Designing a minibinder against a Leptospira FHA domain

An arginine on a loop, with an isoleucine as its next neighbor, marked the binding site on this target, an FHA domain-containing protein from Leptospira. The site also held a loop glutamine, several acidic side chains and further nonpolar ones.

The target sequence was: MDSFDKLLKTKGSKTYRLQSLDGEGNCLDEFSFDSELAIGRAQGDYIVEDPSVSRIHCVITTTADTIKIEDLNSKNGVFVRITEPYQLKPGDQFRIGKKIFRIVEK

The starting design, an 82-residue minibinder, was: GPTLDRKGSNGTLRDEDGYRVLVAIEPYNPDTLELEVAFRKRDKNGELRWVKKTMFVPASFSDSEIAEAVIAFIRRERAKNQ

Structure prediction before any mutation:
Amino acid sequence: MDSFDKLLKTKGSKTYRLQSLDGEGNCLDEFSFDSELAIGRAQGDYIVEDPSVSRIHCVITTTADTIKIEDLNSKNGVFVRITEPYQLKPGDQFRIGKKIFRIVEK
Amino acid sequence: GPTLDRKGSNGTLRDEDGYRVLVAIEPYNPDTLELEVAFRKRDKNGELRWVKKTMFVPASFSDSEIAEAVIAFIRRERAKNQ
């Protein structure tokens, strides 16, 4: 037990719940975490038994006011549903349904 | 020394700065384990980022030996520019 972990829990950490969803947005499963959540097929705090998920896939990190997701050079990446206009850069990828697209500059 | 908290292929330990290190431990061949190691490293802009690299150790290594090997590996990776 190190003091860095204790400090994080006492200085603005919150408890969050990760929910897996079905195709209609209903909660299938729920997992509580507070500062850091590793997700992967073989290693992590939350295991996703799916061949499209890398063994160590991504990490979610929280602070008092932020939740950050970080892809760990996974095979298939991480995609986020946008709800506001989003400014893309050349090279960025996005998903519409099951299709993945990339914008390239000439 | 460093302590590996291991359940099967799922390993964790703390680096020398106290940050969590994630280790996926898999057989590679009868004599060798393959480790995927996710750890923190500063990028060229000084930002602390997660990095994932592969290393190999003898299958005969104890959890203690794995933990020490991972810490040494991370030191070498952090010493690299870029």

All structures and effects on binding were computed, not measured, and reflect how a predictive model judged the interface.

The binder met the site with its second to fifth strands. Its E34 and E36 paired with the loop arginine, target R55, while its L22, A24, A38 and K52 gathered around target I56. Binder N10 and G11 hydrogen-bonded to target Q43, binder R20 and R40 reached target E36, and binder W50 lay against target V59, E70 and L72. Each trial mutated the best design so far, called the parent, and every mutation was in the binder.

In trial 1, where E26→R, K41→A and V51→Y were made, predicted affinity climbed. Position 26, on the third strand, had rested against target R55 and now put a like charge beside it, which would ordinarily be unfavorable. Position 41 made no lasting contact in either form, and Y51 only grazed target L72. Binder R49 gained a salt bridge to target E70, which may have helped, but the mutated residues' own contacts did not explain the gain. All three mutations were carried forward.

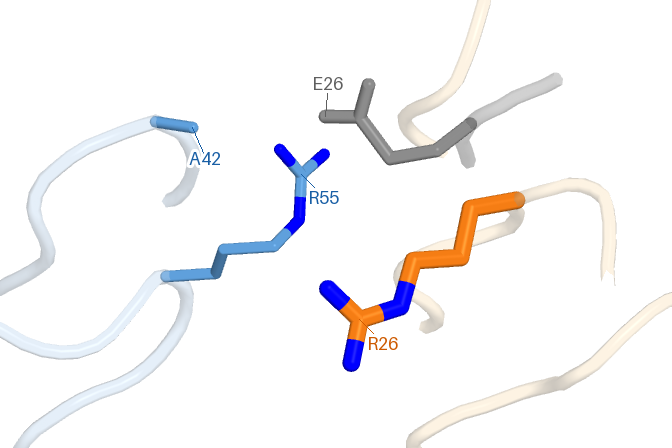
E26→R beside target A42 and R55, with the old side chain gray, the new one orange and target residues blue. These views use one predicted model apiece and draw its polar contacts as dashes; the text counts only contacts that most of the models share.

In trial 2, the computed effect of R20→V, L22→F and R40→Q was a large reduction in binding. The model could not place the variant reliably, and the parent was kept. In the parent, R20 formed salt bridges with target E36 and D45, R40 also paired with target E36, and L22 lay against target Q43 and I56. Removing both charges from an acidic patch was a plausible cause, though the bulkier phenylalanine may have contributed.

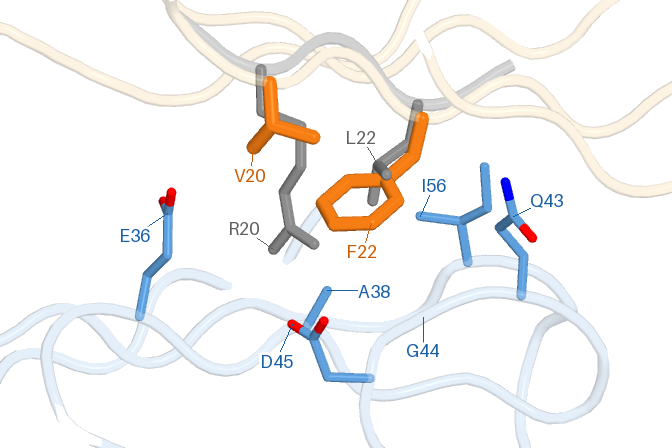
L22→F and R20→V near target E36, Q43, D45 and I56.

In trial 3, the G11→A and R40→K variant was predicted to perform better than the parent. Position 11, on the second strand, kept its backbone hydrogen bond to target Q43, and position 40, on the fourth, kept its salt bridge to target E36. Alanine might have steadied the strand, being less flexible than glycine, but the unchanged contacts gave neither mutation the credit. Both entered the new parent.

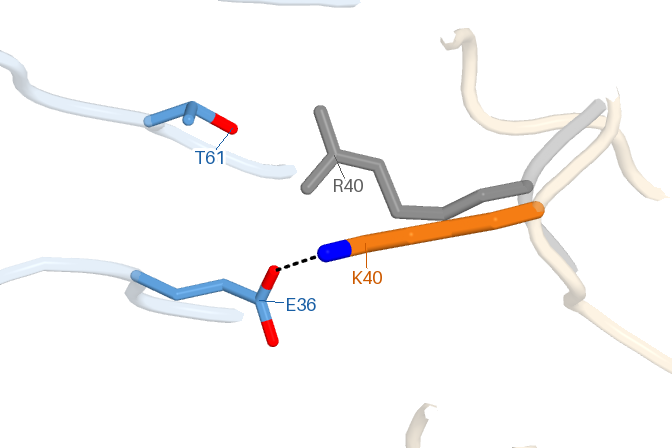
R40→K with target E36 and T61.

In trial 4, per the model, R26→W, L48→I and R49→E probably lowered affinity, so they were dropped. Tryptophan still leaned on target R55, although binder E36 lost its packing there, and position 48 still only brushed target K68. On the fifth strand, E49 gained a salt bridge to target K68 but set a negative charge beside target E70, the former partner of R49. That exchange may have cost more than it returned.

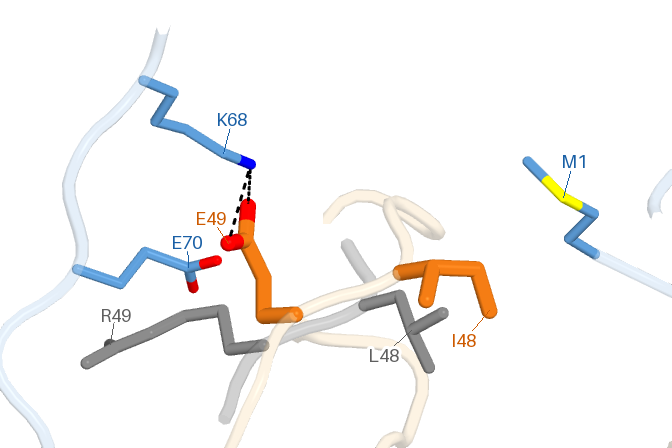
R49→E and L48→I near target K68 and E70.

In trial 5, with A24→P and A38→G, the binder was expected to bind far less strongly, and no dependable complex emerged. These alanines sat on the third and fourth strands, both touching target I56 and A24 also touching target R55. Proline lacks the backbone amide hydrogen used in strand pairing, and glycine adds flexibility while removing a methyl group, so either could have disturbed the sheet. The parent stood.

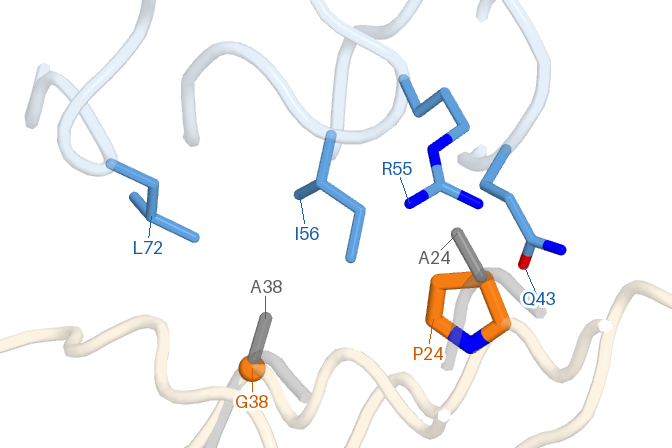
A24→P and A38→G with target Q43, R55, I56 and L72.

In trial 6, the binder bearing R20→V and Y51→A greatly underperformed the parent in the prediction, and was set aside without a credible bound position. Since Y51 had hardly reached target L72, the likelier cause was the loss of the salt bridges from R20 to target E36 and D45. This agreed with trial 2, although neither trial changed R20 alone.

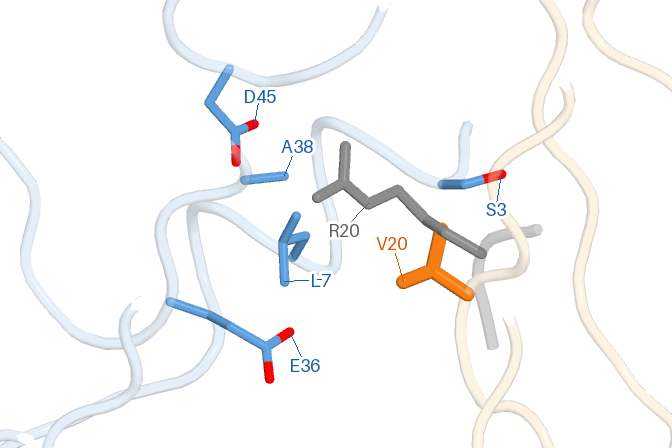
R20→V near target E36, A38 and D45.

In trial 7, where R20→K, E36→V and K40→Y were made, predicted affinity fell steeply. The variant's placement was uncertain, and the parent remained. Binder E36 had lain along target R55 and paired with its charge, while K40 had paired with target E36. Neither valine nor tyrosine could supply those salt bridges, so the trial left open whether lysine could replace R20.

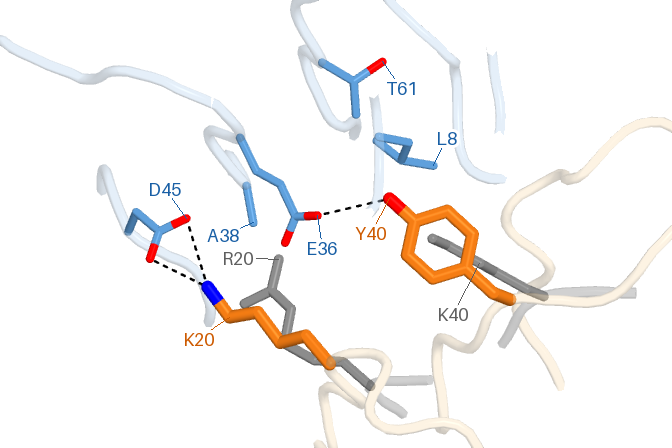
R20→K and K40→Y near target E36, D45 and T61.

In trial 8, the modelled effect of E34→R, A38→L and K40→A was much weaker engagement, with no trustworthy complex. All three sat on the fourth strand. E34 had only skimmed target R55, A38 had fitted against target I56, and K40 had bridged to target E36. Charge repulsion, crowding and a lost salt bridge were all possible causes, and none of the mutations was kept.

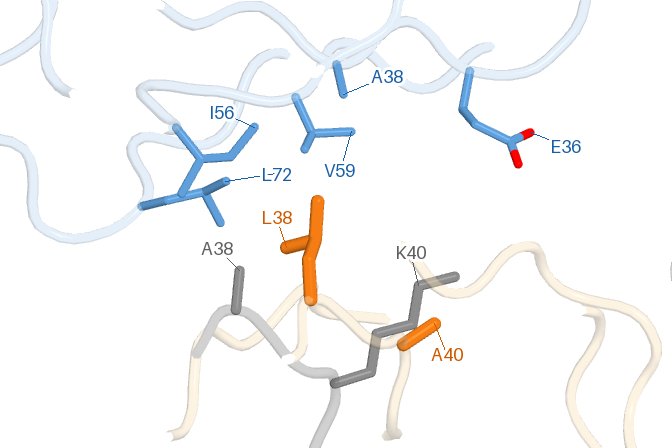
A38→L and K40→A with target E36, I56, V59 and L72.

In trial 9, the R26→M, R49→Y and Y51→H variant was predicted to perform worse than the parent, and was discarded. Methionine kept the packing against target R55 without the like charge, and histidine grazed target L72 as tyrosine had. Y49 only brushed target K68 and E70. As in trial 4, a decline accompanied the loss of the salt bridge between R49 and target E70, but both trials also replaced R26.

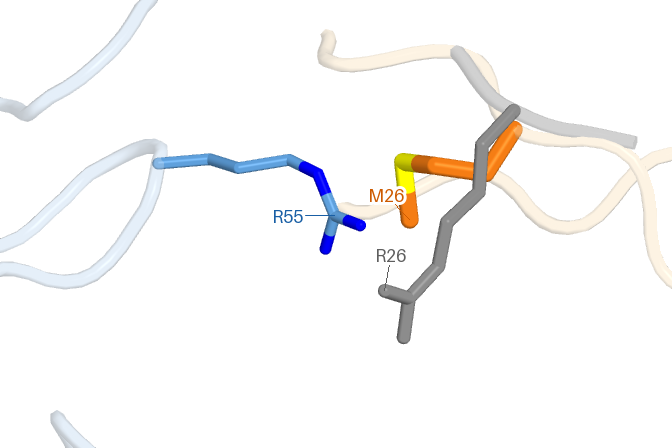
R26→M beside target R55.

In trial 10, the model indicated that R20→Y, L22→D and E36→W probably cut affinity sharply. It found no convincing bound arrangement, and the parent was retained. The mutations removed the charges that had paired with target E36, D45 and R55. They also replaced the leucine resting on target Q43 with a carboxylate, presumably a poor neighbor for the acidic patch.

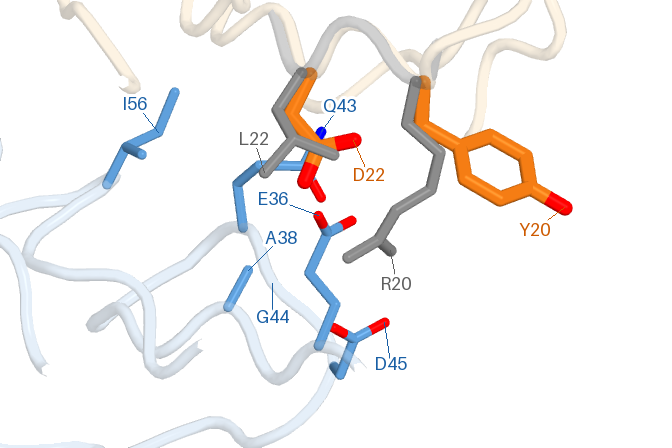
R20→Y and L22→D, with the variant laid onto the parent's pose, near target E36, Q43, D45 and I56.

In trial 11, with K52→D alone, the binder was expected to bind far less strongly, and it could not be positioned with confidence. From the fifth strand, K52 had hydrogen-bonded to the backbone of target I56 and L72 while lying against both residues. Lysine suits such a spot because its long nonpolar stem ends in a donor for backbone carbonyls. Aspartate offers neither the reach nor the donor, which probably explained the loss. The lysine stayed.

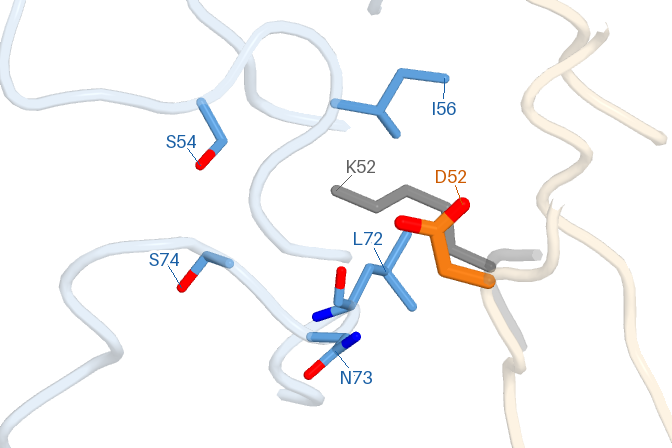
K52→D among target S54, I56, L72, N73 and S74.

In trial 12, the binder bearing A11→V, E36→R and R49→M fell far short of the parent in predicted binding, and was not kept. Valine preserved the backbone hydrogen bond to target Q43. At binder position 36, however, a salt bridge to target R55 became a meeting of like charges, and M49 scarcely reached target E70. The lost charge pairs seemed the likeliest explanation.

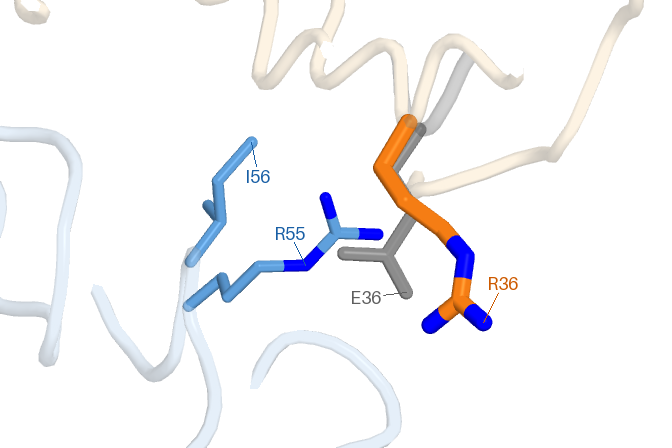
E36→R with target R55 and I56.

In trial 13, where N10→V was made, predicted affinity climbed greatly. In the parent, this second-strand asparagine had hydrogen-bonded to the backbone of target A42 and rested on target Q43. Valine gave up the hydrogen bond and packed against both residues. It favors strand conformations and is cheaper to remove from water than an amide, and either property may have helped. The gain belonged to this single mutation, which was carried forward.

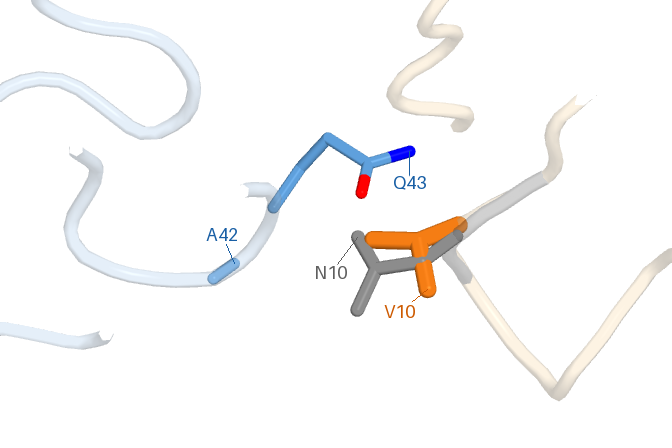
N10→V beside target A42 and Q43.

In trial 14, the computed effect of A38→F was a large loss of binding, with no reliable placement on the target. The alanine methyl had sat against target I56, and there was probably no room for an aromatic ring. Together with the glycine of trial 5 and the leucine of trial 8, both tried alongside other mutations, this suggested a narrow tolerance for size. Alanine was retained.

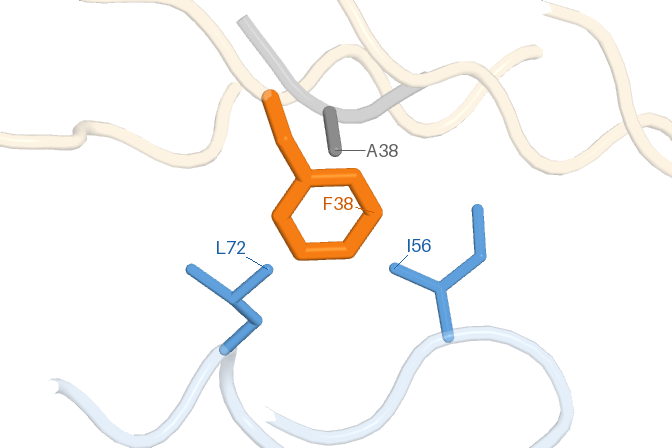
A38→F with target I56 and L72.

In trial 15, the R26→H, E36→L and K40→L variant was predicted to perform far worse than the parent, and was dropped. H26 and L36 both still touched target R55, but the salt bridge from position 36 was gone, and L40 made no steady contact where lysine had paired with target E36. Binder A24 also lost its packing against target R55, while W50 gained packing against target L72. Nonpolar contact apparently did not make up for the charge pairs.

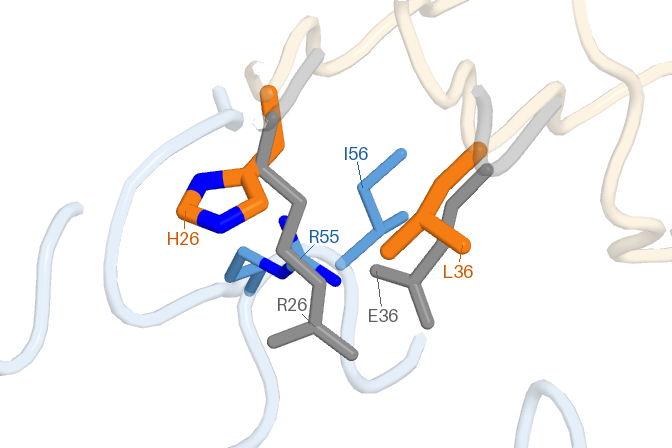
E36→L and R26→H near target R55 and I56.

In trial 16, per the model, A24→I, W50→Y and K52→E probably lowered affinity by a wide margin, so the parent stood. I24 added contact with target Q43, Y50 kept the backbone hydrogen bond to target E70 and added a hydrogen bond to target E36, and binder L48 gained a backbone bond to target K68. Against this, E52 kept only its packing on target L72, binder V10 left target A42, and binder E34 lost the salt bridge it now made to target R55 in the parent. Trial 11 made the acid at position 52 the leading suspect.

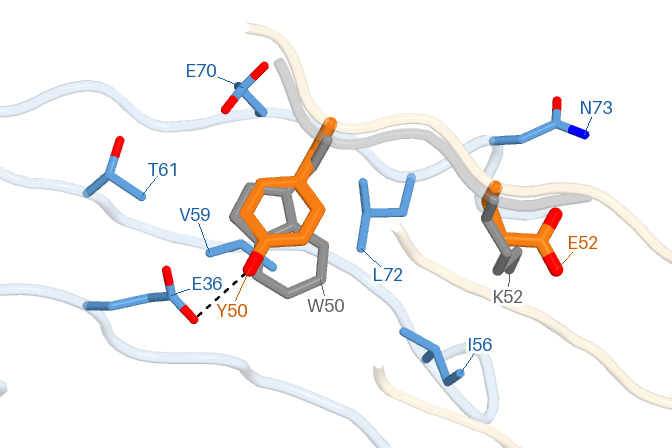
W50→Y and K52→E with target E36, I56, V59, E70 and L72.

In trial 17, with E34→R alone, the binder was expected to bind less strongly. The glutamate had paired with target R55, whereas the arginine found no lasting contact, and nearby binder E36 lost its own salt bridge to that residue. New hydrogen bonds from binder S9 to target R55 evidently did not compensate. The loop arginine seemed to prefer acidic partners on the fourth strand, and E34 was kept.

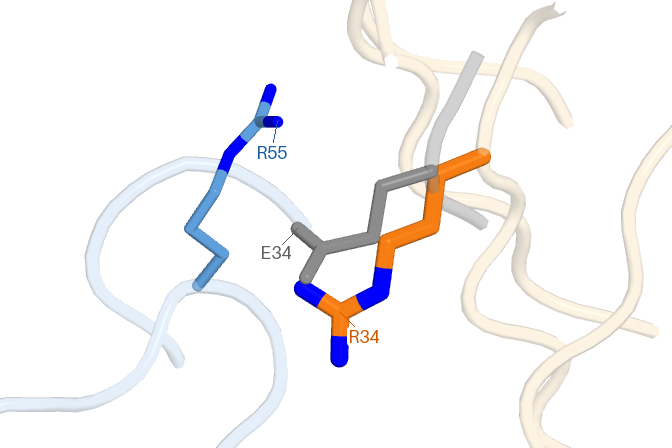
E34→R beside target R55.

In trial 18, the binder bearing I25→A, R49→E and K52→N greatly underperformed the parent in the prediction, and was rejected. Position 25 was marginal to target R55 in either form. E49 again replaced a salt bridge to target E70 with a like charge, and the shorter N52 held on to target L72 but no longer reached target I56. Both losses plausibly mattered, despite added packing of binder W50 against target L72.

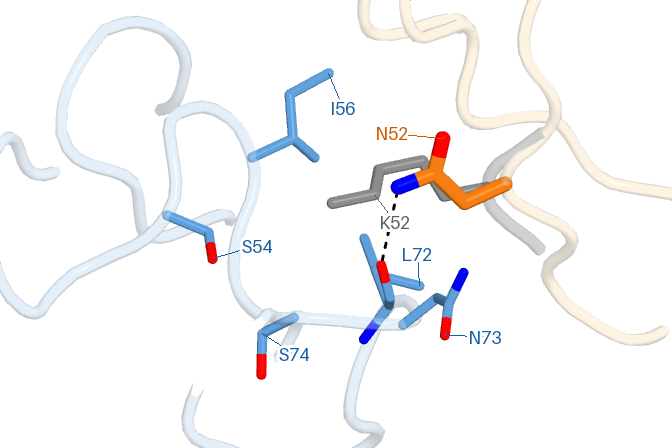
K52→N among target S54, I56, L72, N73 and S74.

The best design overall came from trial 13 and was predicted to bind far better than the start, with a confidently modelled interface. It carried N10→V, G11→A, E26→R, R40→K, K41→A and V51→Y.

Its sequence was: GPTLDRKGSVATLRDEDGYRVLVAIRPYNPDTLELEVAFKARDKNGELRWYKKTMFVPASFSDSEIAEAVIAFIRRERAKNQ

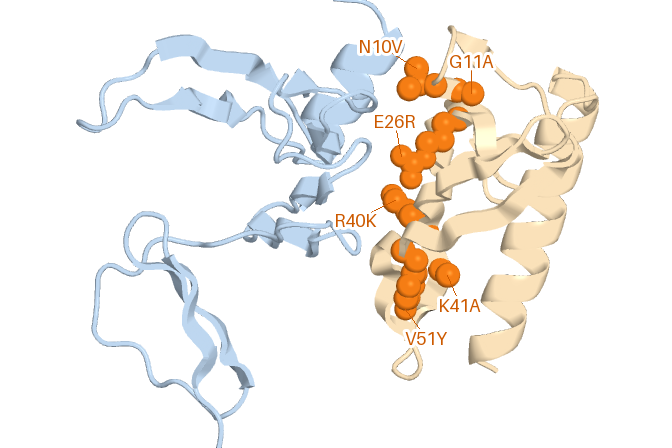
The whole final complex, with the target pale blue, the binder pale orange and the side chains that differ from the start as orange spheres.

The predictions favored a binder with a close nonpolar fit surrounded by matched charges. That meant alanines at 24 and 38 against target I56, valine at 10 against target A42 and Q43, and a backbone hydrogen bond from position 11 to target Q43. Lysine was preferred at 52, where it reached the backbone of target I56 and L72. The favored charges were acids at binder 34 and 36 for target R55, arginine at 20 for target E36 and D45, lysine at 40 for target E36, and arginine at 49 for target E70. Binder L22 packed against target Q43, W50 against target E36, V59 and E70, and R26 against target R55 despite the like charge.

The evidence was cleanest at binder positions 10, 34, 38 and 52, each of which was mutated alone, and the other preferences were inferred from combined mutations. The predictions disfavored bulk at 38, an acidic or shorter side chain at 52, strand-breaking residues over target I56, and the removal or reversal of the charges that formed salt bridges with the target.